# Mutating a nanobody against a Vibrio DNA-J related domain-containing protein

Target, the DNA-J related domain-containing protein from Vibrio (possibly one domain of it): MTGSTECEVKSHRQADNPLLWSVLHLIENNVDGLKIHTLASQLADAGLIPSLDESPEKDLFKRNFLLMNALYQLQELLIPEKWLQVEAMNIQLFSYRSGENAIDKNNPLREYYLDWSHYEADTGEVKRLYG

Starting nanobody binder, numbered sequentially along its chain: QVQLQESGGGLVQPGGSLRLSCAASGDIDNIIATGWYRQAPGHQRELVAVKTSGGLTMYTESVKGRFTISRDNARKMVYLQMNSLKPEDTAVYYCNANRYNPRGDLYGFAGYWGQGTQVTVSS

Predicted complex (target, then binder):
Amino acid sequence: MTGSTECEVKSHRQADNPLLWSVLHLIENNVDGLKIHTLASQLADAGLIPSLDESPEKDLFKRNFLLMNALYQLQELLIPEKWLQVEAMNIQLFSYRSGENAIDKNNPLREYYLDWSHYEADTGEVKRLYG
Amino acid sequence: QVQLQESGGGLVQPGGSLRLSCAASGDIDNIIATGWYRQAPGHQRELVAVKTSGGLTMYTESVKGRFTISRDNARKMVYLQMNSLKPEDTAVYYCNANRYNPRGDLYGFAGYWGQGTQVTVSS
């Protein structure tokens, strides 16, 4: 019934995110932290996110997915050099681990956004969560 | 507009070392991240190591402690020192550079890739 090859699992979590380094760049340049909506606005103002779908609702979902995916990938990539807090009211790099910036492997949002299978499939689910 | 040329790949025994080099030329202003990715047969390309313009370094878990990325800004070179090589490190290694040029590119982001250099770890 269930079975993933090692390649398939890696593909779902390691696919290229075109925003990854731009997101990190903005976070590095905002040392006191950012709110998630400010980060999203700065990416949009920079012209970094093209149209991702004809449907405005699916386009918004995909933009949010790319941003959240980038944030959670960066958490894993940055340790042990930096610790990235990912909260709606604070996206911020720290030089040391705390309870608020430590990776929470039980966080369902983290698991959701690191799984690329949701990128094309789940736009209706995002509407329900925010609707 | 950015050209990347890799060198330094080859055949090496397990436990050996190699140093990969990447020469960057062209329109290299606003490069915010440079690094190395690799692709083994039957796998998707994966990040190996990246260094940001801010000085941060990042490594995929399987290479931490064995690989070191460094940069020579004067020579416009990026290096990957690979120690304690294992058969699972066998792949084509690609140099990658990423620009950030707000409103200078409609899609805002340009990733540039070299042609790749083969690394084979085999006894």
């Amino acid at each position: 019934m269930t079975g993933s090859t090692e390649c398939e699992v890696k593909s779902h979590r390691q696919a290229d995110n075109p925003l990854l380094w731009s997101v990190l760049h903005l976070i590095e340049n905002n040392v006191d932290g950012l709110k998630i909506h400010t980060l999203a606005s700065q990416l949009a103002d920079a012209g970094l996110i093209p149209s991702l779908d004809e449907s405005p609702e699916k386009d918004l979902f995909k933009r949010n997915f790319l941003l959240m995916n980038a944030l959670y990938q960066l958490q894993e990539l940055l340790i042990p050099e930096k610790w990235l807090q990912v909260e709606a009211m604070n996206i911020q790099l720290f030089s040391y681990r705390s309870g608020e910036n430590a990776i929470d492997k039980n966080n369902p949002l983290r698991e959701y956004y690191l799984d690329w299978s949701h990128y094309e499939a789940d736009t209706g689910e995002v509407k329900r969560l925010y609707g | 507009q950015v050209q990347l040329q890799e060198s330094g790949g080859g055949l090496v025994q397990p436990g050996g070392s190699l140093r990969l080099s990447c020469a960057a030329s062209g329109d290299i202003d606003n490069i915010i991240a440079t690094g190395w990715y690799r692709q083994a047969p039957g796998h998707q390309r994966e990040l190996v190591a990246v260094k940001t313009s801010g000085g941060l370094t990042m490594y995929t878990e399987s290479v931490k402690g064995r690989f070191t990325i460094s940069r020579d800004n004067a020579r416009k070179m990026v290096y990957l020192q690979m120690n304690s090589l294992k058969p699972e490190d066998t792949a084509v290694y690609y140099c990658n550079a990423n620009r950030y040029n707000p409103r200078g590119d409609l899609y805002g982001f340009a990733g540039y890739w070299g042609q790749g250099t083969q690394v084979t770890v085999s006894s």

All structures and binding outcomes here are computed predictions, not measurements.

1. Problem: Say we mutate the binder from T to N at position 52 and Y to P at 107. Gain, loss, or no real change in predicted binding? Solution: A large loss. The parent's T52, in CDR2, hydrogen-bonds to target E28, while its Y107, in CDR3, has no stable contact. The variant cannot be placed reliably, so neither mutation can be singled out. The starting design remains the parent.

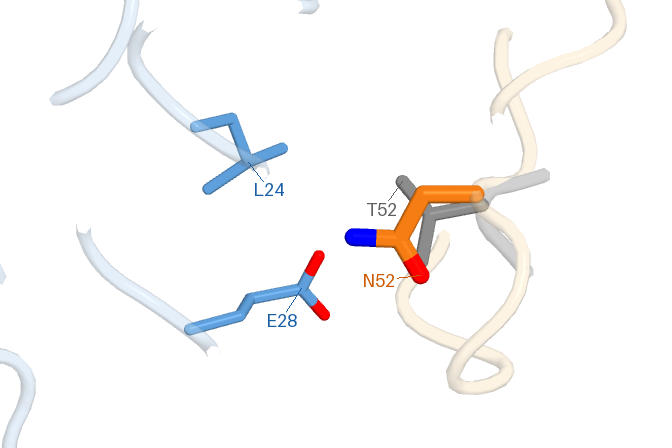
T to N at 52, overlaid on the parent's pose near target L24 and E28, with the old side chain gray, the new one orange and target residues blue. Dashes in these pictures mark polar contacts in a single prediction; the text follows the consensus of the predictions, so the two can differ.

2. Problem: Would A to S at position 33, V to I at 50, T to R at 52 and Y to F at 59 hurt the binder's grip? Solution: Yes, predicted binding weakens greatly. Binder A33 and V50 rest against target W21, and binder Y59 grazes target L77. Larger side chains at 50 and 52 may crowd this region, but no dependable pose emerges to confirm it.

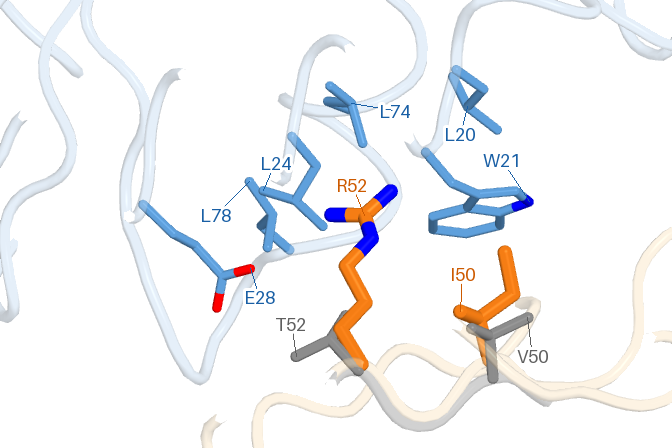
T to R at 52 and V to I at 50, overlaid on the parent's pose near target W21, L24 and E28.

3. Problem: Should L to S at position 56 go into affinity maturation? Solution: Not on this parent; it is predicted to undermine binding severely. The CDR2 leucine packs against target E28 and K82, and serine hydrogen-bonds to both instead. The binder shifts and picks up contacts elsewhere, but its R45 loses a salt bridge to target D16 and its Y100 leaves target L48. Here the gains apparently fail to cover the losses.

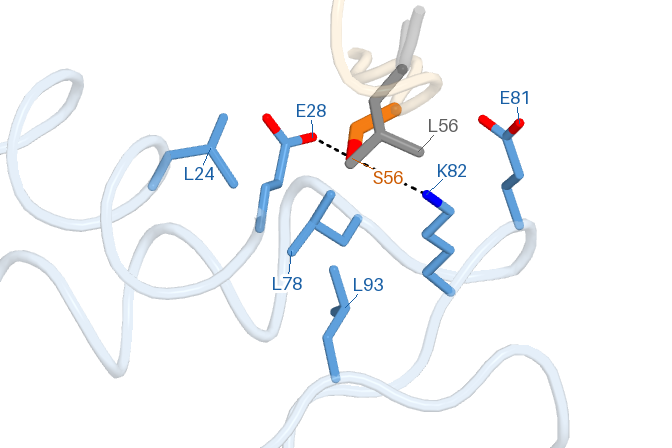
L to S at 56, with target E28, K82 and their neighbours.

4. Problem: Say we engineer in T to I at position 52. Gain, loss, or no real change? Solution: A predicted loss. Isoleucine lacks the hydroxyl that bonds to target E28 and leans on target W21 and L24 instead. The pose moves, parting binder L56 from target E28 and binder M58 from target L24. A small hydrogen-bonding side chain seems to suit this spot better.

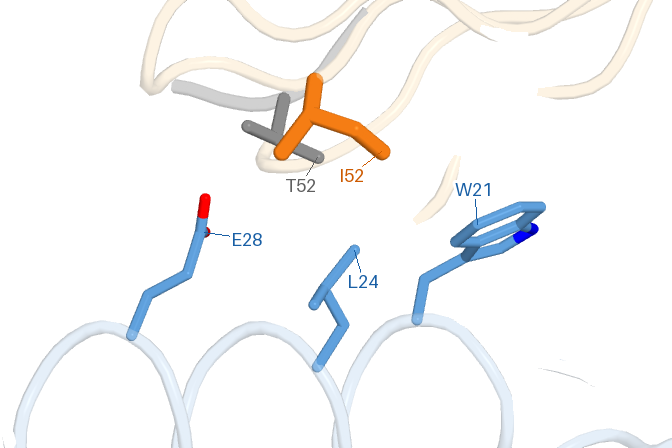
T to I at 52, with target W21, L24 and E28.

5. Problem: Would M to L at position 58 hurt the binder's grip? Solution: No, it is predicted to improve it. In CDR2, methionine touches target W21, L24, L77 and L78, whereas leucine keeps W21 and L78. Binder T52 gains contact with target W21, though binder L56 and K64 lose contacts. The contacts alone do not explain the gain; perhaps the less flexible leucine settles more easily into this hydrophobic patch. This variant becomes the parent.

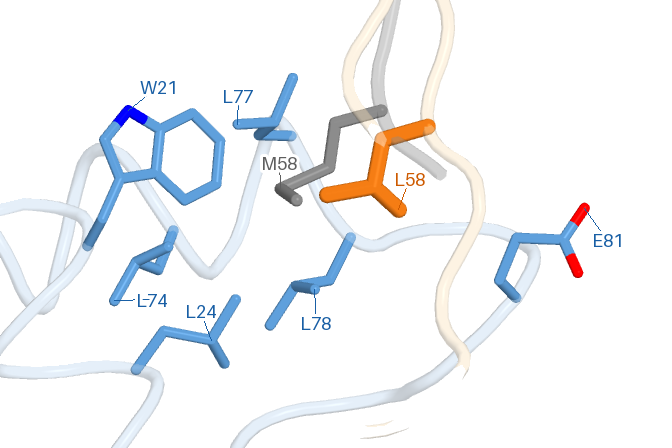
M to L at 58, with target W21, L24, L77 and L78.

6. Problem: Should we adopt V to P at position 50, N to V at 98, R to H at 99 and P to F at 102? Solution: No; modelled binding falls sharply. Binder V50 and N98 both lie against target W21, while binder R99 and P102 make little or no contact. Proline may distort the strand at 50, but without a trustworthy pose the cause stays open.

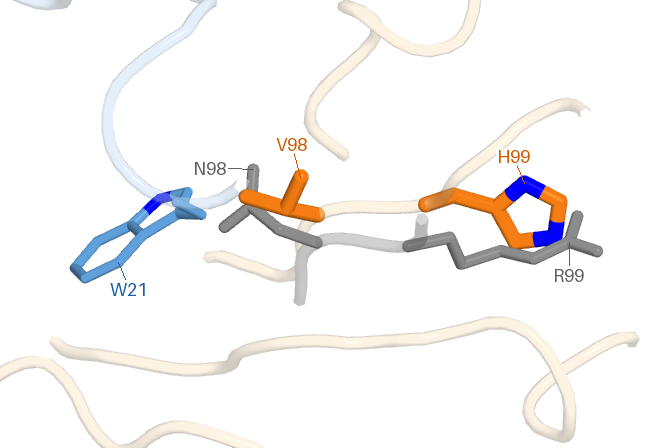
N to V at 98 and R to H at 99, with target W21.

7. Problem: Say we introduce N to W at position 98 and P to R at 102. Gain, loss, or no real change? Solution: A loss in computed binding. Tryptophan keeps contact with target W21 and reaches P18, while arginine finds no lasting partner. The binder repositions: its I32 leaves target W21, and its F109 takes over target H25 and L26 from its Y100. The bulky ring may force this rearrangement, though it is not tested alone.

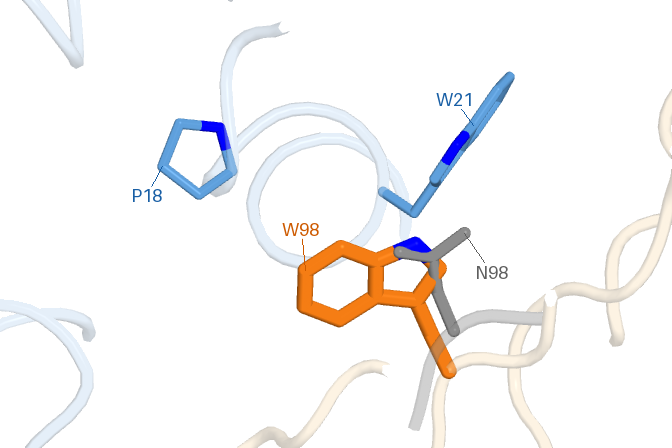
N to W at 98, with target P18 and W21.

8. Problem: Would I to T at position 32, G to T at 54, Y to K at 100 and L to I at 106 loosen the binder's hold? Solution: Yes, predicted binding is much weaker. Binder I32, in CDR1, gives up target W21 and H25, and binder position 100 gives up target S22, H25, L26 and L48. In the shifted pose, binder T54 hydrogen-bonds to target E28 and binder I106 brushes target L48. These seem poor substitutes for the lost nonpolar packing.

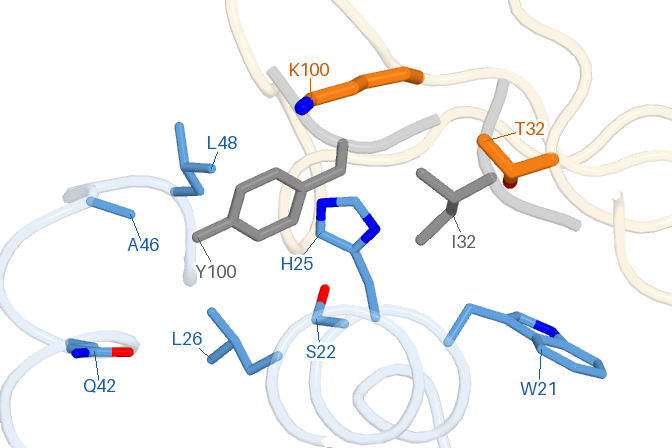
Y to K at 100 and I to T at 32, with target W21, S22, H25, L26 and L48.

9. Problem: Should S to D at position 53 and N to M at 98 go into affinity maturation? Solution: Yes; they are predicted to boost binding. Aspartate loses serine's faint touch on target H25. Methionine lies against target W21 as asparagine does, and its nonpolar chain may suit the ring better. The pose shifts, so binder L56 gains target E28, L78 and L93, while binder I32, Y37 and R45 lose contacts. Neither mutation can be credited alone, and both enter the parent.

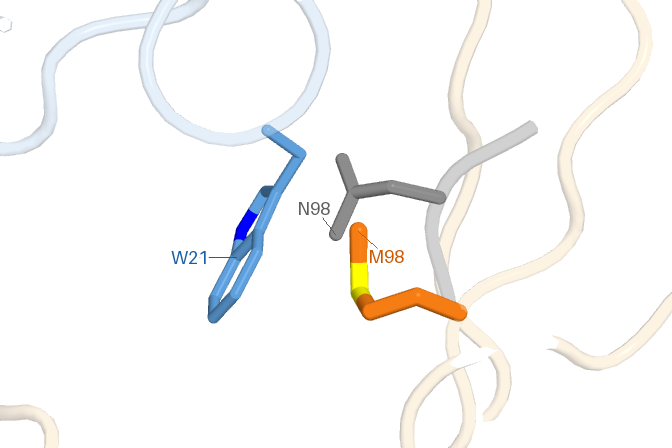
N to M at 98, with target W21.

10. Problem: Say we make P to M at position 102. Gain, loss, or no real change? Solution: A predicted loss. The CDR3 proline only skims target A46 and L48, and methionine holds no steady contact. The pose changes, breaking the hydrogen bond from binder Y107's backbone to target S22. Proline's rigidity may help shape the loop.

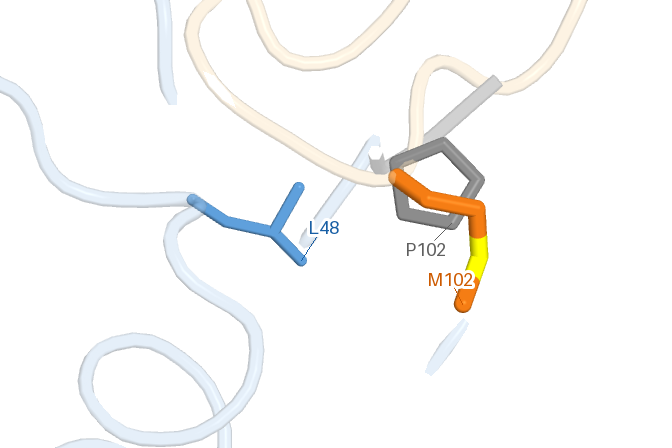
P to M at 102 near target L48, with the parent overlaid on the new pose.

11. Problem: Would G to S at position 55 hurt the binder's grip? Solution: Yes, it is expected to weaken binding. The CDR2 glycine lightly touches target E28 and E81, and serine grazes only E28. So small a difference explains little; the turn may need a backbone shape that glycine adopts more easily.

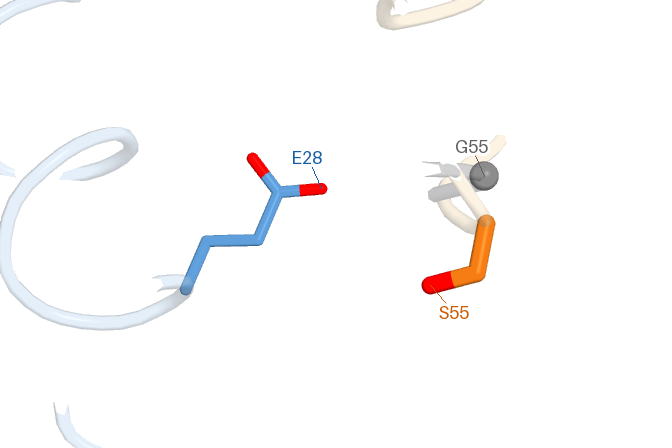
G to S at 55, with target E28.

12. Problem: Should we adopt T to R at position 52, G to N at 54, Y to H at 100 and Y to I at 107? Solution: No; predicted binding drops steeply. In the parent, T52 bonds to target E28, G54 grazes it, and Y100 meets target H25. Binder Y107 now lies against target P18, L19, I49 and P50, with backbone hydrogen bonds to S22 and L48. Disturbing several anchors at once may be why no reliable pose emerges.

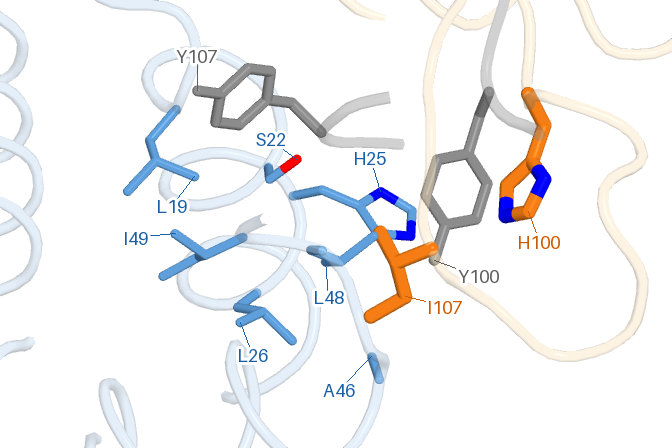
Y to I at 107 and Y to H at 100, overlaid on the parent's pose near target L19, S22, H25 and L48.

13. Problem: Say we engineer in Y to V at position 107. Gain, loss, or no real change? Solution: A loss in modelled binding. Tyrosine's packing and backbone hydrogen bonds disappear, leaving valine just brushing target L48. Binder Y37 regains a hydrogen bond to target W21, but binder L56 and K64 lose packing. Valine is probably too short to span the surface that the ring covers.

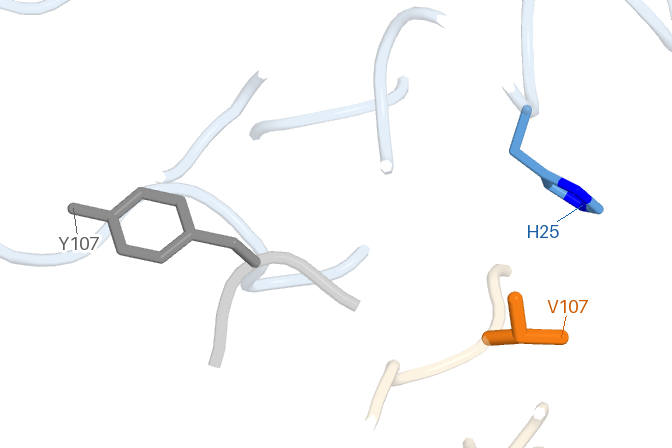
Y to V at 107 and target H25, with the parent overlaid on the new pose.

14. Problem: Would T to I at position 52, L to F at 56, M to P at 98 and L to M at 106 loosen the binder's hold? Solution: Yes, computed binding is far weaker. The parent's L56 nestles among target L24, E28, L78, K82 and L93, its M98 meets target W21, and its L106 meets target P50. Isoleucine at 52 is already unfavorable in round 4, and phenylalanine and proline may add crowding and strain. With no credible pose, this remains conjecture.

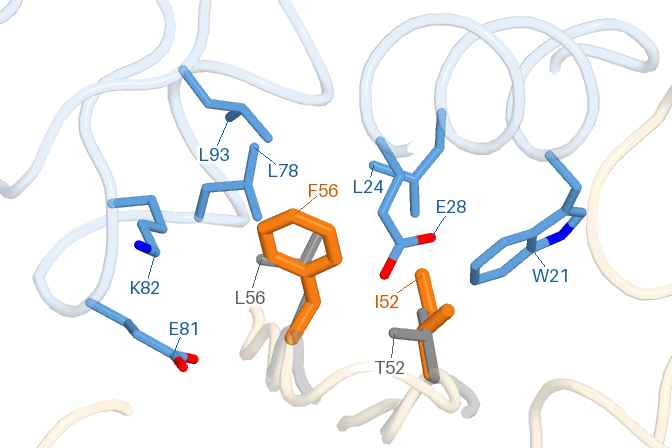
L to F at 56 and T to I at 52, overlaid on the parent's pose near target W21, L24, E28 and K82.

15. Problem: Should L to S at position 56, T to S at 57, M to H at 98 and F to A at 109 go into affinity maturation? Solution: Yes; together they are predicted to boost binding, and all are kept. Binder S56 trades broad packing for hydrogen bonds to target E28 and K82, binder S57 preserves the bonds to target E81, and binder H98 stays on target W21. Alanine drops phenylalanine's contacts with target W21, S22 and H25, perhaps making room, since binder I32 regains W21 and binder Y100 regains S22. Binder D53 ends up near the like-charged target E28. Given round 3, serine at 56 either depends on its surroundings or is offset by the other mutations.

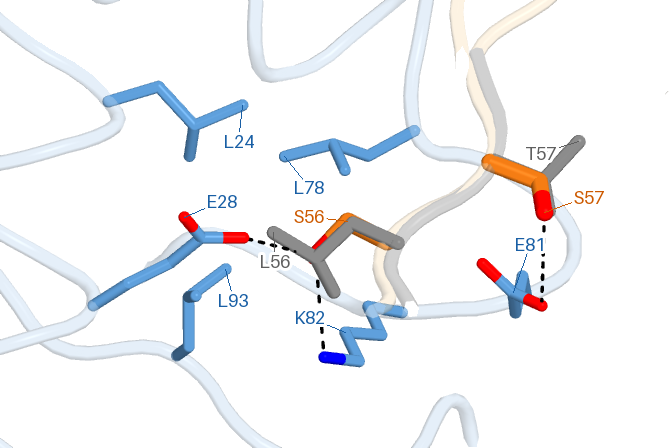
L to S at 56 and T to S at 57, with target E28, E81 and K82.

The best design comes from round 15 and is predicted to bind far better than the start. It carries D53, S56, S57, L58, H98 and A109.

Final sequence: QVQLQESGGGLVQPGGSLRLSCAASGDIDNIIATGWYRQAPGHQRELVAVKTDGGSSLYTESVKGRFTISRDNARKMVYLQMNSLKPEDTAVYYCNAHRYNPRGDLYGAAGYWGQGTQVTVSS

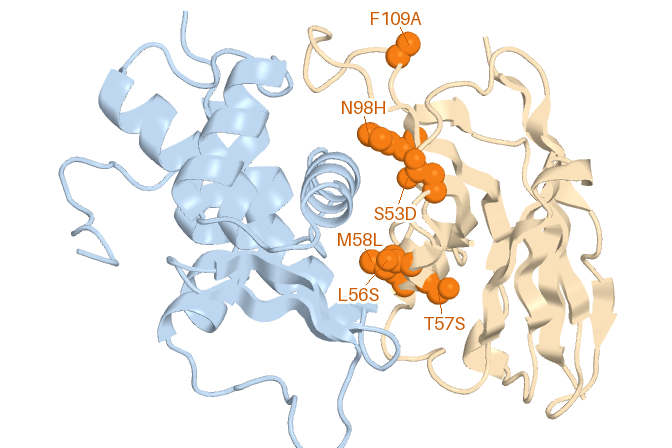
The whole final complex, with the target pale blue, the binder pale orange and side chains that differ from the start as orange spheres.

The predictions favor a binder that surrounds target W21 with mostly nonpolar side chains: I32, A33, L47, V50 and L58. Leucine at 58, which also meets target L24, L77 and L78, is the only gain traced to a single mutation. At binder position 98, methionine and histidine appear in improved designs, while valine, tryptophan and proline appear in poorer ones, always alongside other mutations.

Toward target E28, E81 and K82, the predictions favor small hydroxyl-bearing side chains: threonine at binder position 52 and, in the final combination, serines at 56 and 57. They also favor keeping the binder's Y100 against target S22, H25 and L48, its Y107 against target P18, and its G55 and P102, which may shape their loops despite making little contact.

They argue against replacing binder T52, removing those tyrosine rings or making S56 alone in the starting design. Every combination that introduces a proline also fares far worse in prediction.